# Supplementary Note: Sequential Edits to a Nanobody Against a RelE/ParE Family Toxin

The target was a type II toxin-antitoxin system RelE/ParE family toxin from Hyphomicrobiales.

Target sequence: MNIRFSNAARRGLKAMPAKDQAAMVAKLIRYTDNGEGDVVKLTDQPGYRLRHGNSRAVFELIDGIYVIKVAHRREVYR

Starting nanobody (VHH), numbered sequentially from its first residue: QVQLVETGGGLVQAGGSLRLSCAASGRTFQVEVMAWFRQAPGTEREFVALINRRGIFVYADSVKGRFVISRDNDKNMAYLQMNSLKSEDTAIYYCGAFEPGKKKKEPDDDDEDYWGQGTQVTVSS

Modelled complex:
């Protein structure tokens, strides 16, 4: 199982506090391993969204996990 | 409770190598994720590498190809092999242990995170 990150996702992760970066990646890995996590399927577009605190990861299940975007809630509203 | 102790830091010339170790104690079970972070003076703490209980790992772009994370689950140890060191790798390196919570809703207040006190790595040119 592979986890890959787009350039936008990498930038979004880097903007988070260190503990939240680790938690987000750990939760993505856990979801790939056993399906556990605060994950919803997006209704109006392909892909899924994982929630960690005030942050969201948008990803697709293509040859493992491909993380498209990571955004803090504050950045989404700005 | 989990206690983390980092060892292996020190002074090394550019191009050299160091191996950091992180010993976890205080619980009898293996933590789900062990990770390394670093902080240079005047900067924010930066993610370096992480590895889960099954050996799935992720690296920061700045260290990919030069650093190797590993863990020994039987000994509750994590390691960071740092090769081809550069002056910009100079920082305090922190080990972290993470047990992500299982709640589906905010807040994520059942997440557990533990941190060591850090070990200094200094790369001279």
């Amino acid at each position: 199982m592979n986890i890959r990150f787009s350039n936008a996702a990498r930038r979004g992760l880097k903007a988070m506090p260190a503990k939240d970066q680790a938690a987000m990646v750990a939760k993505l890995i856990r979801y790939t391993d056993n399906g556990e996590g605060d994950v919803v399927k997006l209704t109006d577009q392909p892909g899924y969204r994982l929630r960690h605190g005030n942050s969201r990861a948008v990803f697709e299940l293509i040859d493992g996990i491909y993380v498209i975007k990571v955004a803090h809630r504050r950045e989404v509203y700005r | 409770q989990v206690q983390l102790v980092e060892t292996g830091g020190g002074l090394v010339q550019a191009g050299g190598s160091l191996r950091l170790s992180c010993a976890a104690s205080g619980r009898t079970f293996q933590v789900e994720v062990m990770a390394w972070f670093r902080q240079a003076p005047g900067t924010e703490r930066e993610f370096v590498a992480l590895i889960n209980r099954r050996g799935i790992f992720v690296y920061a772009d700045s260290v990919k190809g030069r650093f190797v994370i590993s863990r020994d689950n039987d000994k509750n140890m994590a390691y960071l092999q740092m090769n081809s060191l550069k002056s910009e790798d100079t920082a305090i390196y922190y080990c972290g242990a993470f047990e992500p919570g299982k709640k589906k809703k905010e807040p994520d207040d059942d997440d557990e995170d533990y941190w060591g006190q850090g070990t200094q790595v200094t790369v001279s040119s």

Every structure and every outcome below was computed by a prediction model; none was measured in an assay.

## N52→S + E106→D

This mutant combined N52→S in CDR2 with E106→D in CDR3, and the predicted effect was positive. In the starting design, N52 lay against target I29 and hydrogen-bonded to target D33, while E106 lay against target R51. S52 kept the I29 contact but lost the hydrogen bond, and D106 only grazed target D38. The listed contacts therefore shrank, apart from a new one between P100 and target A26, and they do not explain the gain. Both edits were carried forward, making this mutant the incumbent.

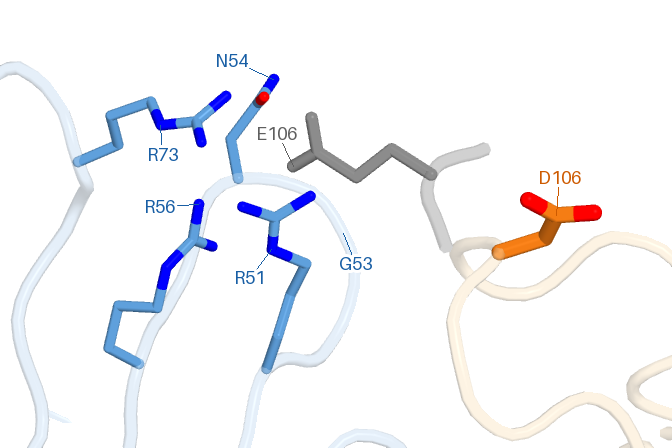
Close-up of E106→D, with the old side chain in gray, the new one in orange and target residues R51, G53, N54, R56 and R73 in blue. In every panel, a dashed line is a polar contact in that particular model; the description keeps to bonds found in a majority of the models.

## F98→L + D113→E

Two CDR3 edits were made here, F98→L and D113→E, and together they were expected to reduce affinity strongly. F98 had rested on target K19 and A22; L98 kept only A22. E113 stayed beside K19 and formed a salt bridge with it, as suits opposite charges. The whole pose shifted, however, and P100 lost its backbone hydrogen bond to target R30 along with its contacts to A26 and K27. That loss may account for much of the drop, though neither edit can be singled out. The incumbent stayed.

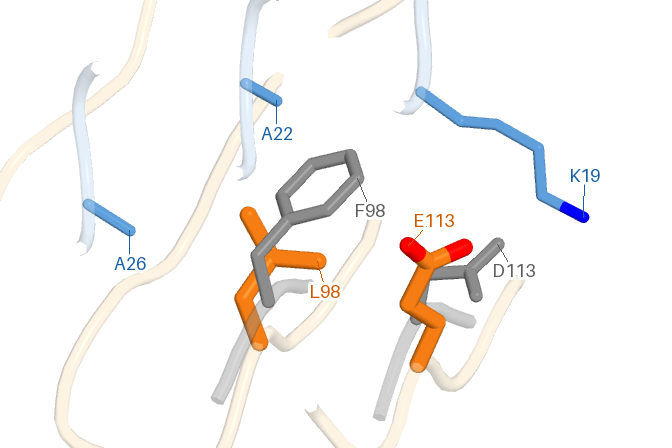
Close-up of F98→L and D113→E, with target residues K19, A22 and A26.

## V58→Y + D106→P

With V58→Y in CDR2 and D106→P in CDR3, the predicted effect was positive. V58 had touched only target F5, whereas Y58 reached F5, R10, L13 and V25. P106 lay against target R51, where D106 had merely grazed D38. Nearby, the binder's framework residue F47 gained contacts with target A18, Q21 and A22. A plausible reason is size: tyrosine's large aromatic side chain can cover more of this mostly apolar area than valine can. Both edits entered the incumbent.

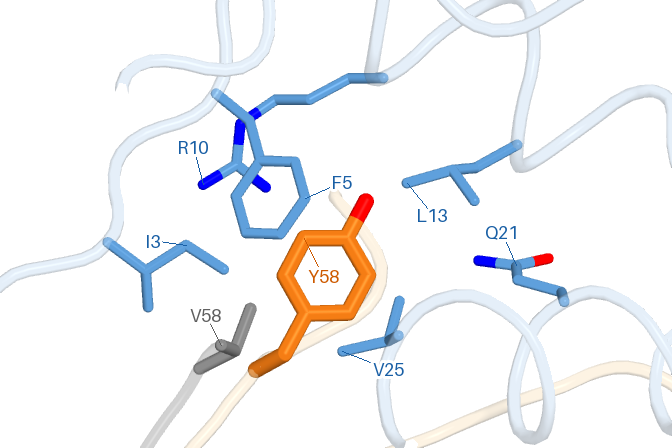
Close-up of V58→Y, with target residues I3, F5, R10, L13, Q21 and V25.

## P106→G + D113→E

This CDR3 pair, P106→G with D113→E, was expected to reduce affinity. P106 had rested against target R51; G106, which has no side chain to offer, made a backbone hydrogen bond to R51 instead. At position 113, both the old aspartate and the new glutamate formed a salt bridge with target K19, but the glutamate no longer lay against that lysine. The lost proline surface may have mattered, although the two edits were not separated. Neither was kept.

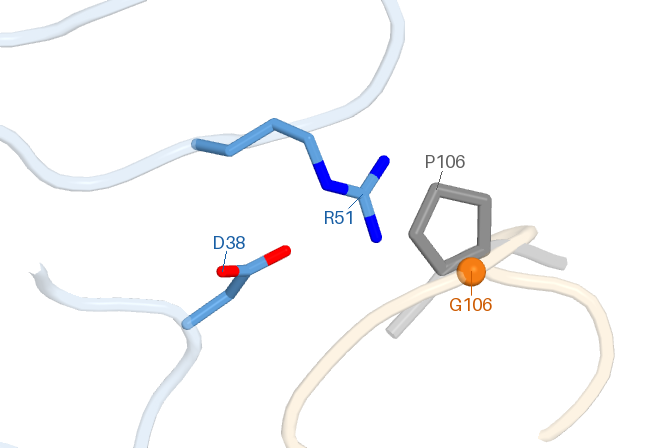
Close-up of P106→G, with target residues D38 and R51.

## I56→V + Y58→L

Both edits fell in CDR2, I56→V and Y58→L, and the predicted effect was negative. I56 had sat against target I29, while V56 only brushed I3. L58 held on to F5 but gave up R10, L13 and V25, and framework F47 lost its contacts with A18, Q21 and A22. Both new side chains are smaller than those they replaced, which probably left part of the target's surface uncovered. A new salt bridge between binder K105 and target D38 did not make up the difference. The incumbent was unchanged.

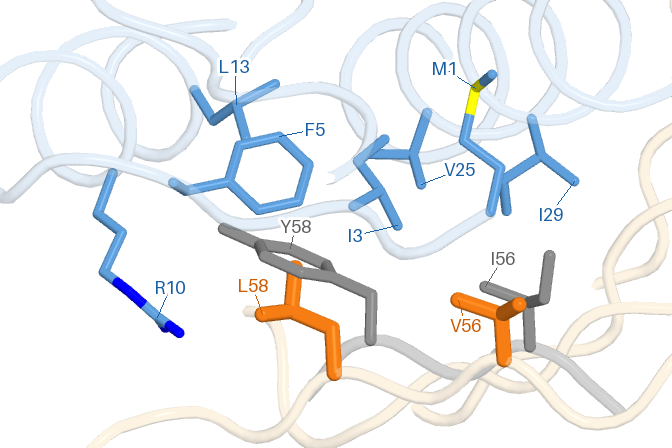
Close-up of Y58→L and I56→V, with target residues M1, I3, F5, R10, L13, V25 and I29.

## Y58→H + D111→S

Y58→H in CDR2 and D111→S in CDR3 were together expected to reduce affinity by a large margin. H58 touched only target F5, losing R10, L13 and V25, and F47 again dropped its target contacts. D111 had formed a salt bridge with target K27, which the uncharged S111 could only graze. Loss of that charge pairing is a likely contributor, but so is the loss around position 58, and this mutant cannot apportion them. The incumbent carried on.

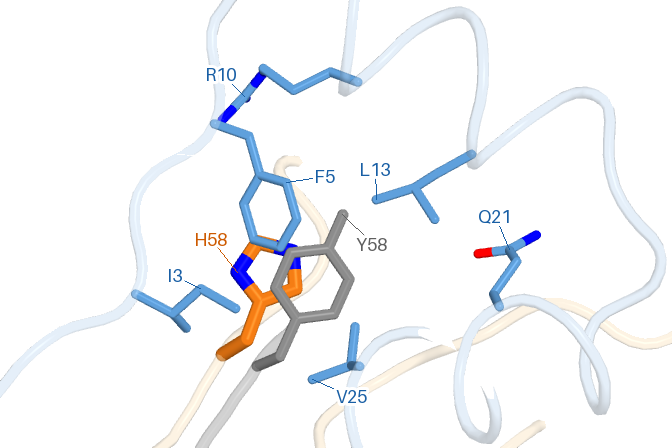
Close-up of Y58→H, with target residues I3, F5, R10, L13, Q21 and V25.

## L50→Y + G101→Y

Here a tyrosine was placed in CDR2 by L50→Y and another in CDR3 by G101→Y; the predicted effect was strongly negative. In the incumbent, L50 sat on target A22 and V25, and G101 made a backbone hydrogen bond to target R30. For the mutant, the model gave no placement reliable enough to read contacts from. Both additions are bulky, so crowding is a reasonable guess, but no more than that. Both edits were dropped.

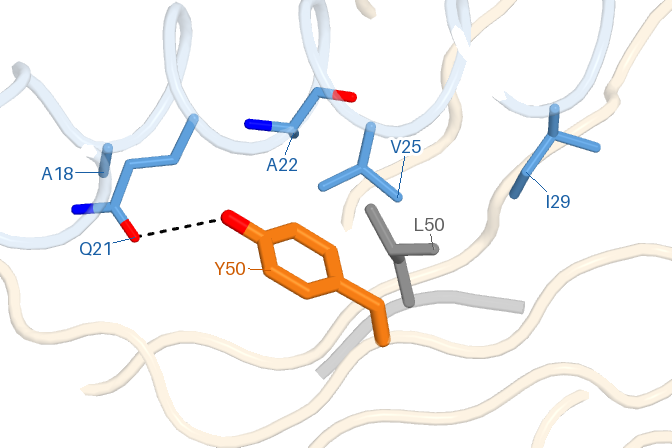
Close-up of L50→Y, with target residues A18, Q21, A22, V25 and I29.

## R54→N + Y58→H

Two CDR2 edits, R54→N and Y58→H, gave a mutant expected to have reduced affinity. R54 had formed a salt bridge with target D33; the neutral N54 made a hydrogen bond to it instead. H58 touched I3 and F5 but lost R10, L13 and V25, and F47 once more came away from the target. Exchanging a charge pair for a neutral contact, and a large ring for a smaller, more polar one, probably both counted against it. The incumbent remained in place.

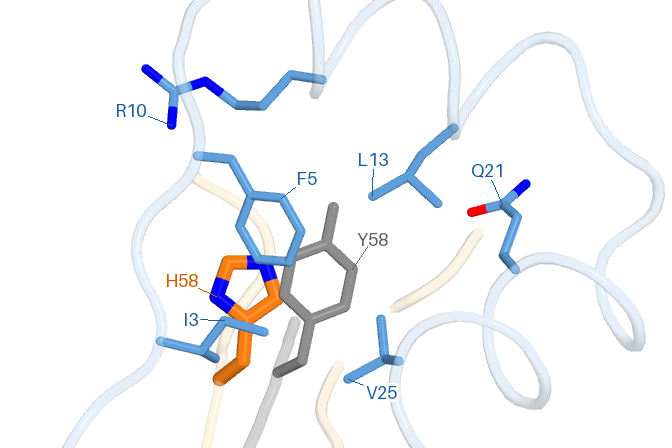
Close-up of Y58→H, with target residues I3, F5, R10, L13, Q21 and V25.

## L50→A + D108→G

L50→A in CDR2 was paired with D108→G in CDR3, and the predicted effect was strongly negative. L50's contacts with target A22 and V25 disappeared, since A50 made no lasting contact. D108 had bridged to target K27 and R51, whereas G108 only skimmed K27. The mutant thus lost apolar surface at one position and negative charge at the other, either of which could have hurt. P106 also left R51, although neighboring P107 moved onto it. Neither edit was retained.

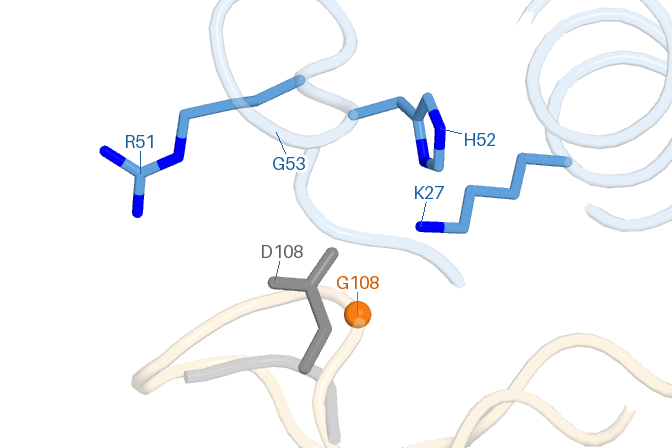
Close-up of D108→G, with target residues K27, R51, H52 and G53.

## L50→I + S52→K

This CDR2 pair, L50→I and S52→K, was expected to reduce affinity strongly. The incumbent's L50 lay on target A22 and V25, and S52 on I29. No trustworthy placement emerged for the mutant, so its contacts cannot be compared. Isoleucine is a mild change in size and polarity; lysine brings a long, charged side chain to a spot beside an apolar residue, which may be the more disruptive of the two. The pairing leaves that untested, and the incumbent stood.

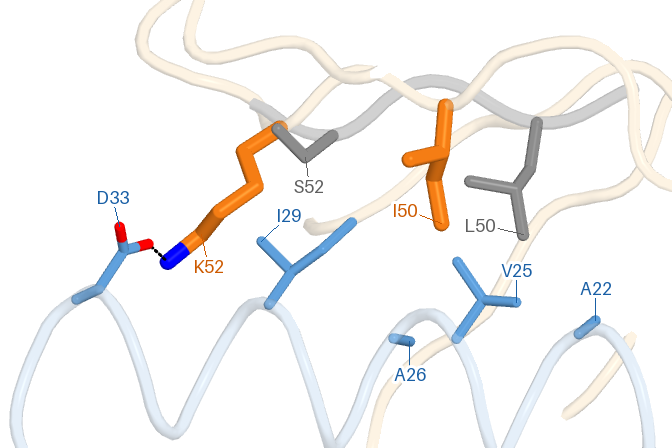
Close-up of L50→I and S52→K, with target residues A22, V25, A26, I29 and D33.

## Y58→F + Y59→H

Adjacent CDR2 tyrosines were changed, Y58→F and Y59→H, with a strongly negative predicted effect. F58 kept target F5 and R10 but lost L13 and V25. The backbone hydrogen bond from Y59 to target R10 was gone, H59 doing little more than graze that arginine, and F47 lost its contacts too. Because the Y59 bond came from the backbone, its loss suggests a local shift rather than a missing side-chain group. The incumbent was kept.

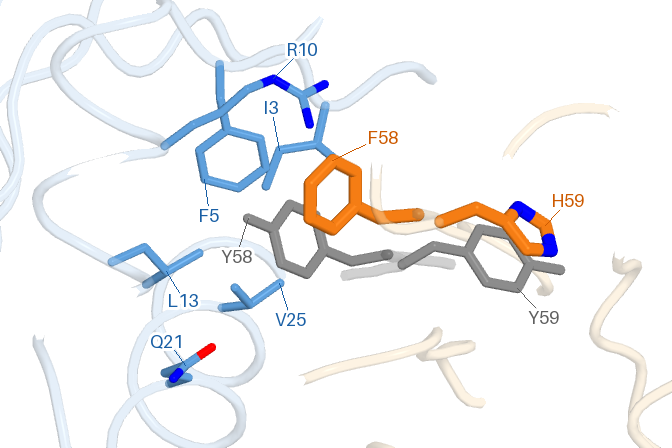
Close-up of Y58→F and Y59→H, with target residues I3, F5, R10, L13, Q21 and V25.

## L50→N + Y59→W

L50→N and Y59→W, both in CDR2, were together expected to reduce affinity greatly. Before the change, L50 covered target A22 and V25, and the backbone of Y59 hydrogen-bonded to R10. The mutant's placement was too uncertain to interpret. Polar asparagine is a poor match for an alanine and a valine, which may be part of the reason; the tryptophan's share is unknown. Neither edit went forward.

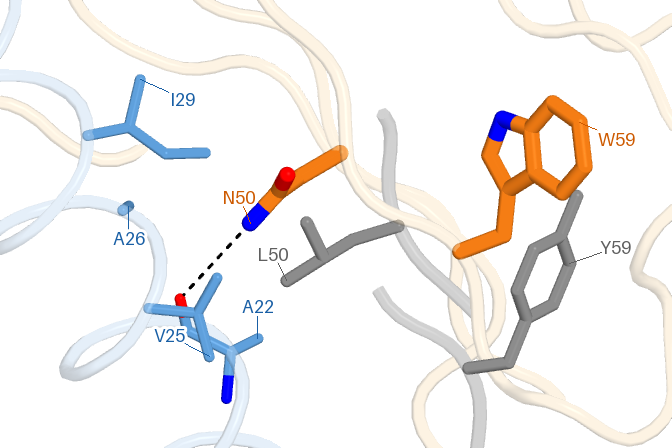
Close-up of L50→N and Y59→W, with target residues A22, V25, A26 and I29.

## F98→I + E112→L

In CDR3, F98→I was combined with E112→L, and the mutant was expected to enhance affinity. I98 stayed on target A22, just as F98 had in the incumbent, and position 112 made no lasting target contact before or after. Two salt bridges actually vanished, D108 with R51 and D113 with K19. The contacts therefore do not explain the improvement, nor do they show which edit brought it. Both were carried forward into a new incumbent.

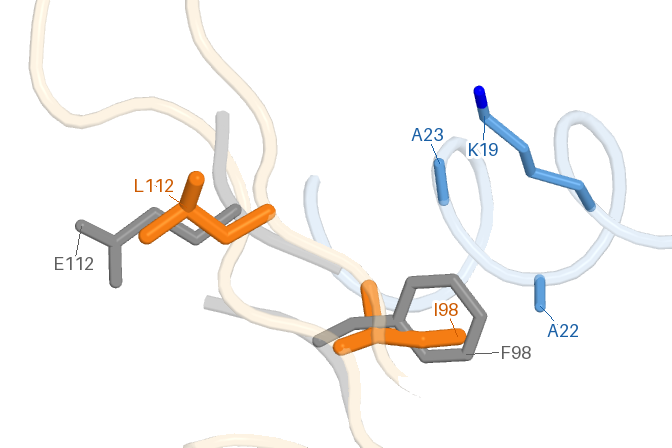
Close-up of F98→I and E112→L, with target residues K19, A22 and A23.

## S52→L + P106→V

S52→L in CDR2 and P106→V in CDR3 produced a strongly negative predicted effect. L52 touched both target A26 and I29, more than S52 had, yet this did not help. V106 lost R51, Y58 lost R10 and L13, and Y59 lost its backbone hydrogen bond to R10. The bulkier leucine may have displaced its CDR2 neighbors, though the valine could also have contributed. The incumbent was retained.

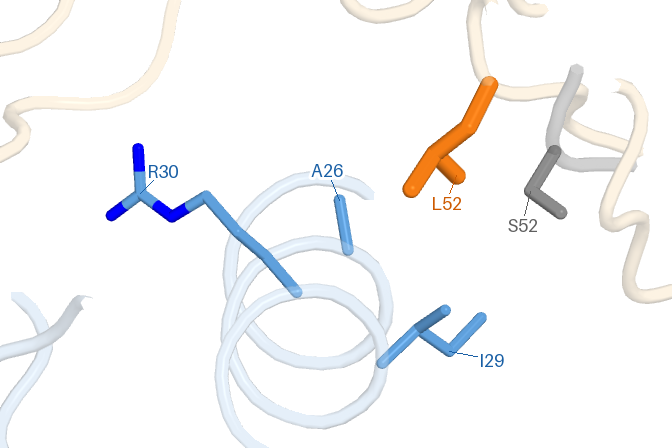
Close-up of S52→L, with target residues A26, I29 and R30.

## P107→T + D113→T

Two CDR3 residues became threonine, P107→T and D113→T, and the predicted effect was neutral. Neither P107 nor D113 had a lasting target contact in the incumbent. T107 made none either, and T113 only brushed target K19. With so little at stake in the interface, a flat result is unsurprising. The edits were not adopted.

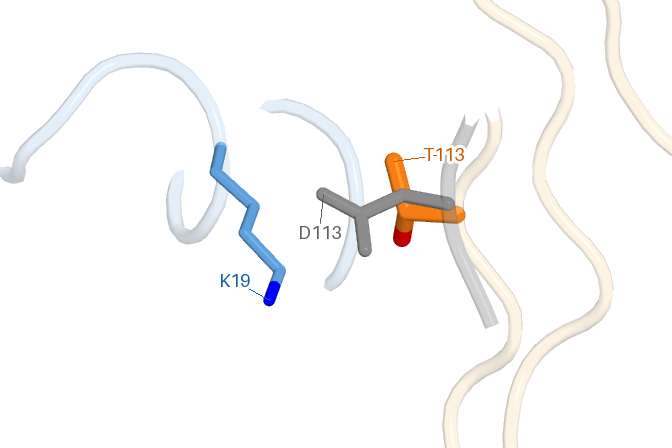
Close-up of D113→T, with target residue K19.

## S52→G + D108→F

With S52→G in CDR2 and D108→F in CDR3, affinity was expected to fall sharply. G52 only skimmed target I29, where S52 had rested. D108 had lightly touched H52 and G53; F108 reached nothing. Y58 lost R10, and the backbone bond from Y59 to R10 was broken. Replacing a small acid with a large apolar ring near basic residues probably suited the site badly, but the glycine may share the blame. The incumbent held.

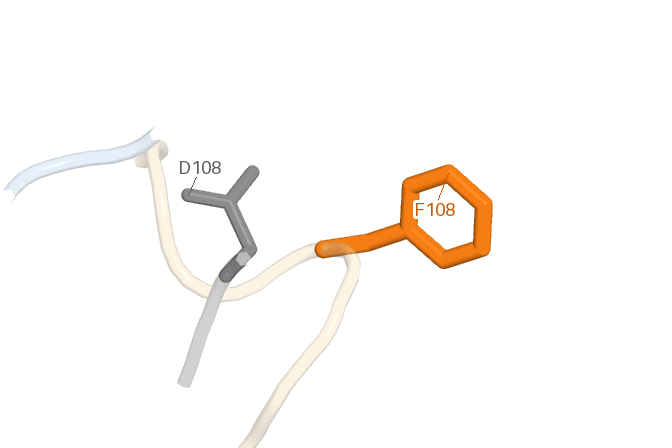
Close-up of D108→F, with the old binder laid onto the new pose and no target residue close enough to be drawn.

## L50→Y + D111→Y

L50→Y in CDR2 and D111→Y in CDR3 had a strongly negative predicted effect. The incumbent used L50 against target A22 and V25, and D111 in a salt bridge with K27. The mutant's modelled position was not dependable, so its new contacts are unknown. Tyrosine carries no negative charge to pair with K27, one likely cost among possibly several. Both edits were discarded.

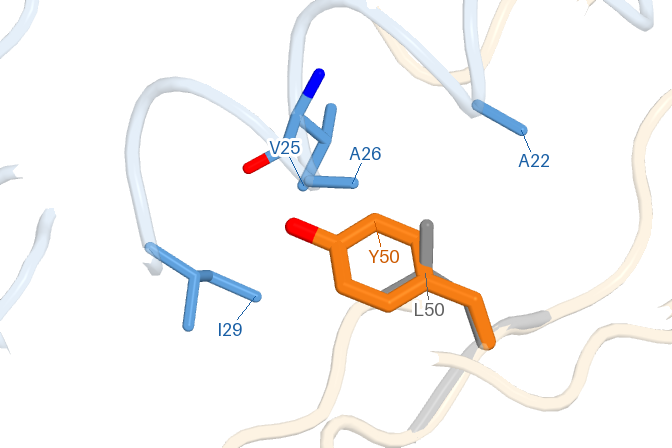
Close-up of L50→Y, with the variant laid onto the earlier design's pose and target residues A22, V25, A26 and I29.

## Y58→F + D113→S

Y58→F in CDR2 and D113→S in CDR3 were together expected to reduce affinity. F58 kept all of Y58's target neighbors, F5, R10, L13 and V25, and position 113 had no lasting contact either way. The visible loss was P106 leaving R51. Phenylalanine lacks tyrosine's polar hydroxyl, which may matter, but the contacts do not settle the question. The incumbent was unaltered.

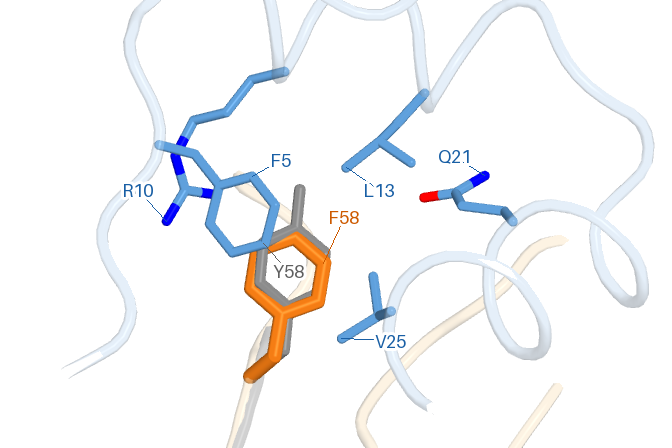
Close-up of Y58→F, with target residues F5, R10, L13, Q21 and V25.

## I98→V + K104→F

The CDR3 edits I98→V and K104→F gave a strongly negative predicted effect. V98 lost target A22, and F104 lost the slight touch K104 had made on D38. The pose shifted, costing Y58 its contact with R10, Y59 its backbone bond to R10, and P100 its contact with A26. Valine's smaller side chain may have failed to fill the space, while the phenylalanine gave up a positive charge near an acid. Neither edit was kept.

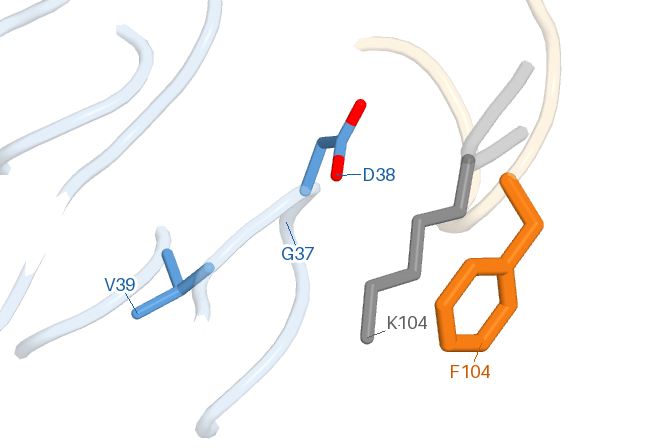
Close-up of K104→F, with target residues G37, D38 and V39.

## Final design

The best design overall was the mutant that introduced F98→I + E112→L. Relative to the start it carried N52→S, V58→Y, F98→I, E106→P and E112→L, and its predicted affinity was far better.

Final nanobody sequence: QVQLVETGGGLVQAGGSLRLSCAASGRTFQVEVMAWFRQAPGTEREFVALISRRGIFYYADSVKGRFVISRDNDKNMAYLQMNSLKSEDTAIYYCGAIEPGKKKKPPDDDDLDYWGQGTQVTVSS

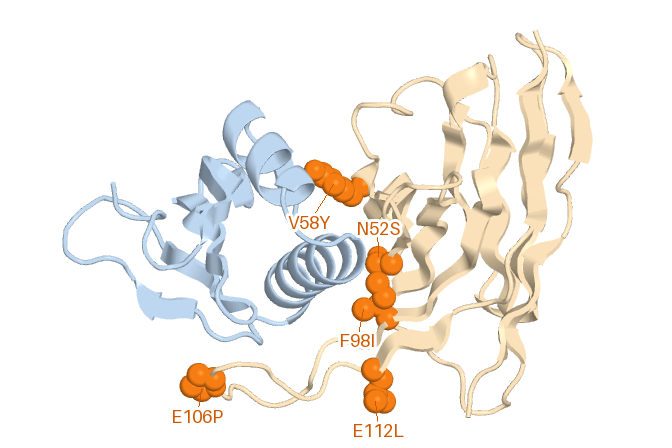
The whole final complex, with the target in pale blue, the binder in pale orange and the side chains that differ from the start as orange spheres.

## What this target wants from a binder

The predictions favor an apolar center ringed by well-placed charge. Position 50 faced target A22 and V25, and leucine was best there: tyrosine, alanine, isoleucine and asparagine all fared far worse, though always beside a second edit. Position 58 favored tyrosine, spanning F5, R10, L13 and V25. Histidine, leucine and phenylalanine all did worse in combination, so both the ring and its hydroxyl may count.

Position 52, beside I29, favored a small serine over lysine, leucine or glycine. Position 98, on A22, favored isoleucine; leucine and valine came with large losses, but each had a partner edit and a shifted pose. Proline suited position 106, against R51, better than glycine or valine did, again with partners present.

For the basic residues, an acid at 111 facing K27 appears worth keeping, and the same may hold at 108. An acid at 113 looks less important, since threonine there was neutral. R54 opposite D33 also seemed preferable to asparagine. The backbone bonds from Y59 to R10 and from P100 and G101 to R30 are best left undisturbed.

The predictions advise against polar or bulky replacements at 50, added bulk or positive charge at 52, and loss of the acid at 111. Because every mutant carried two edits, these lessons remain provisional until single changes are tested.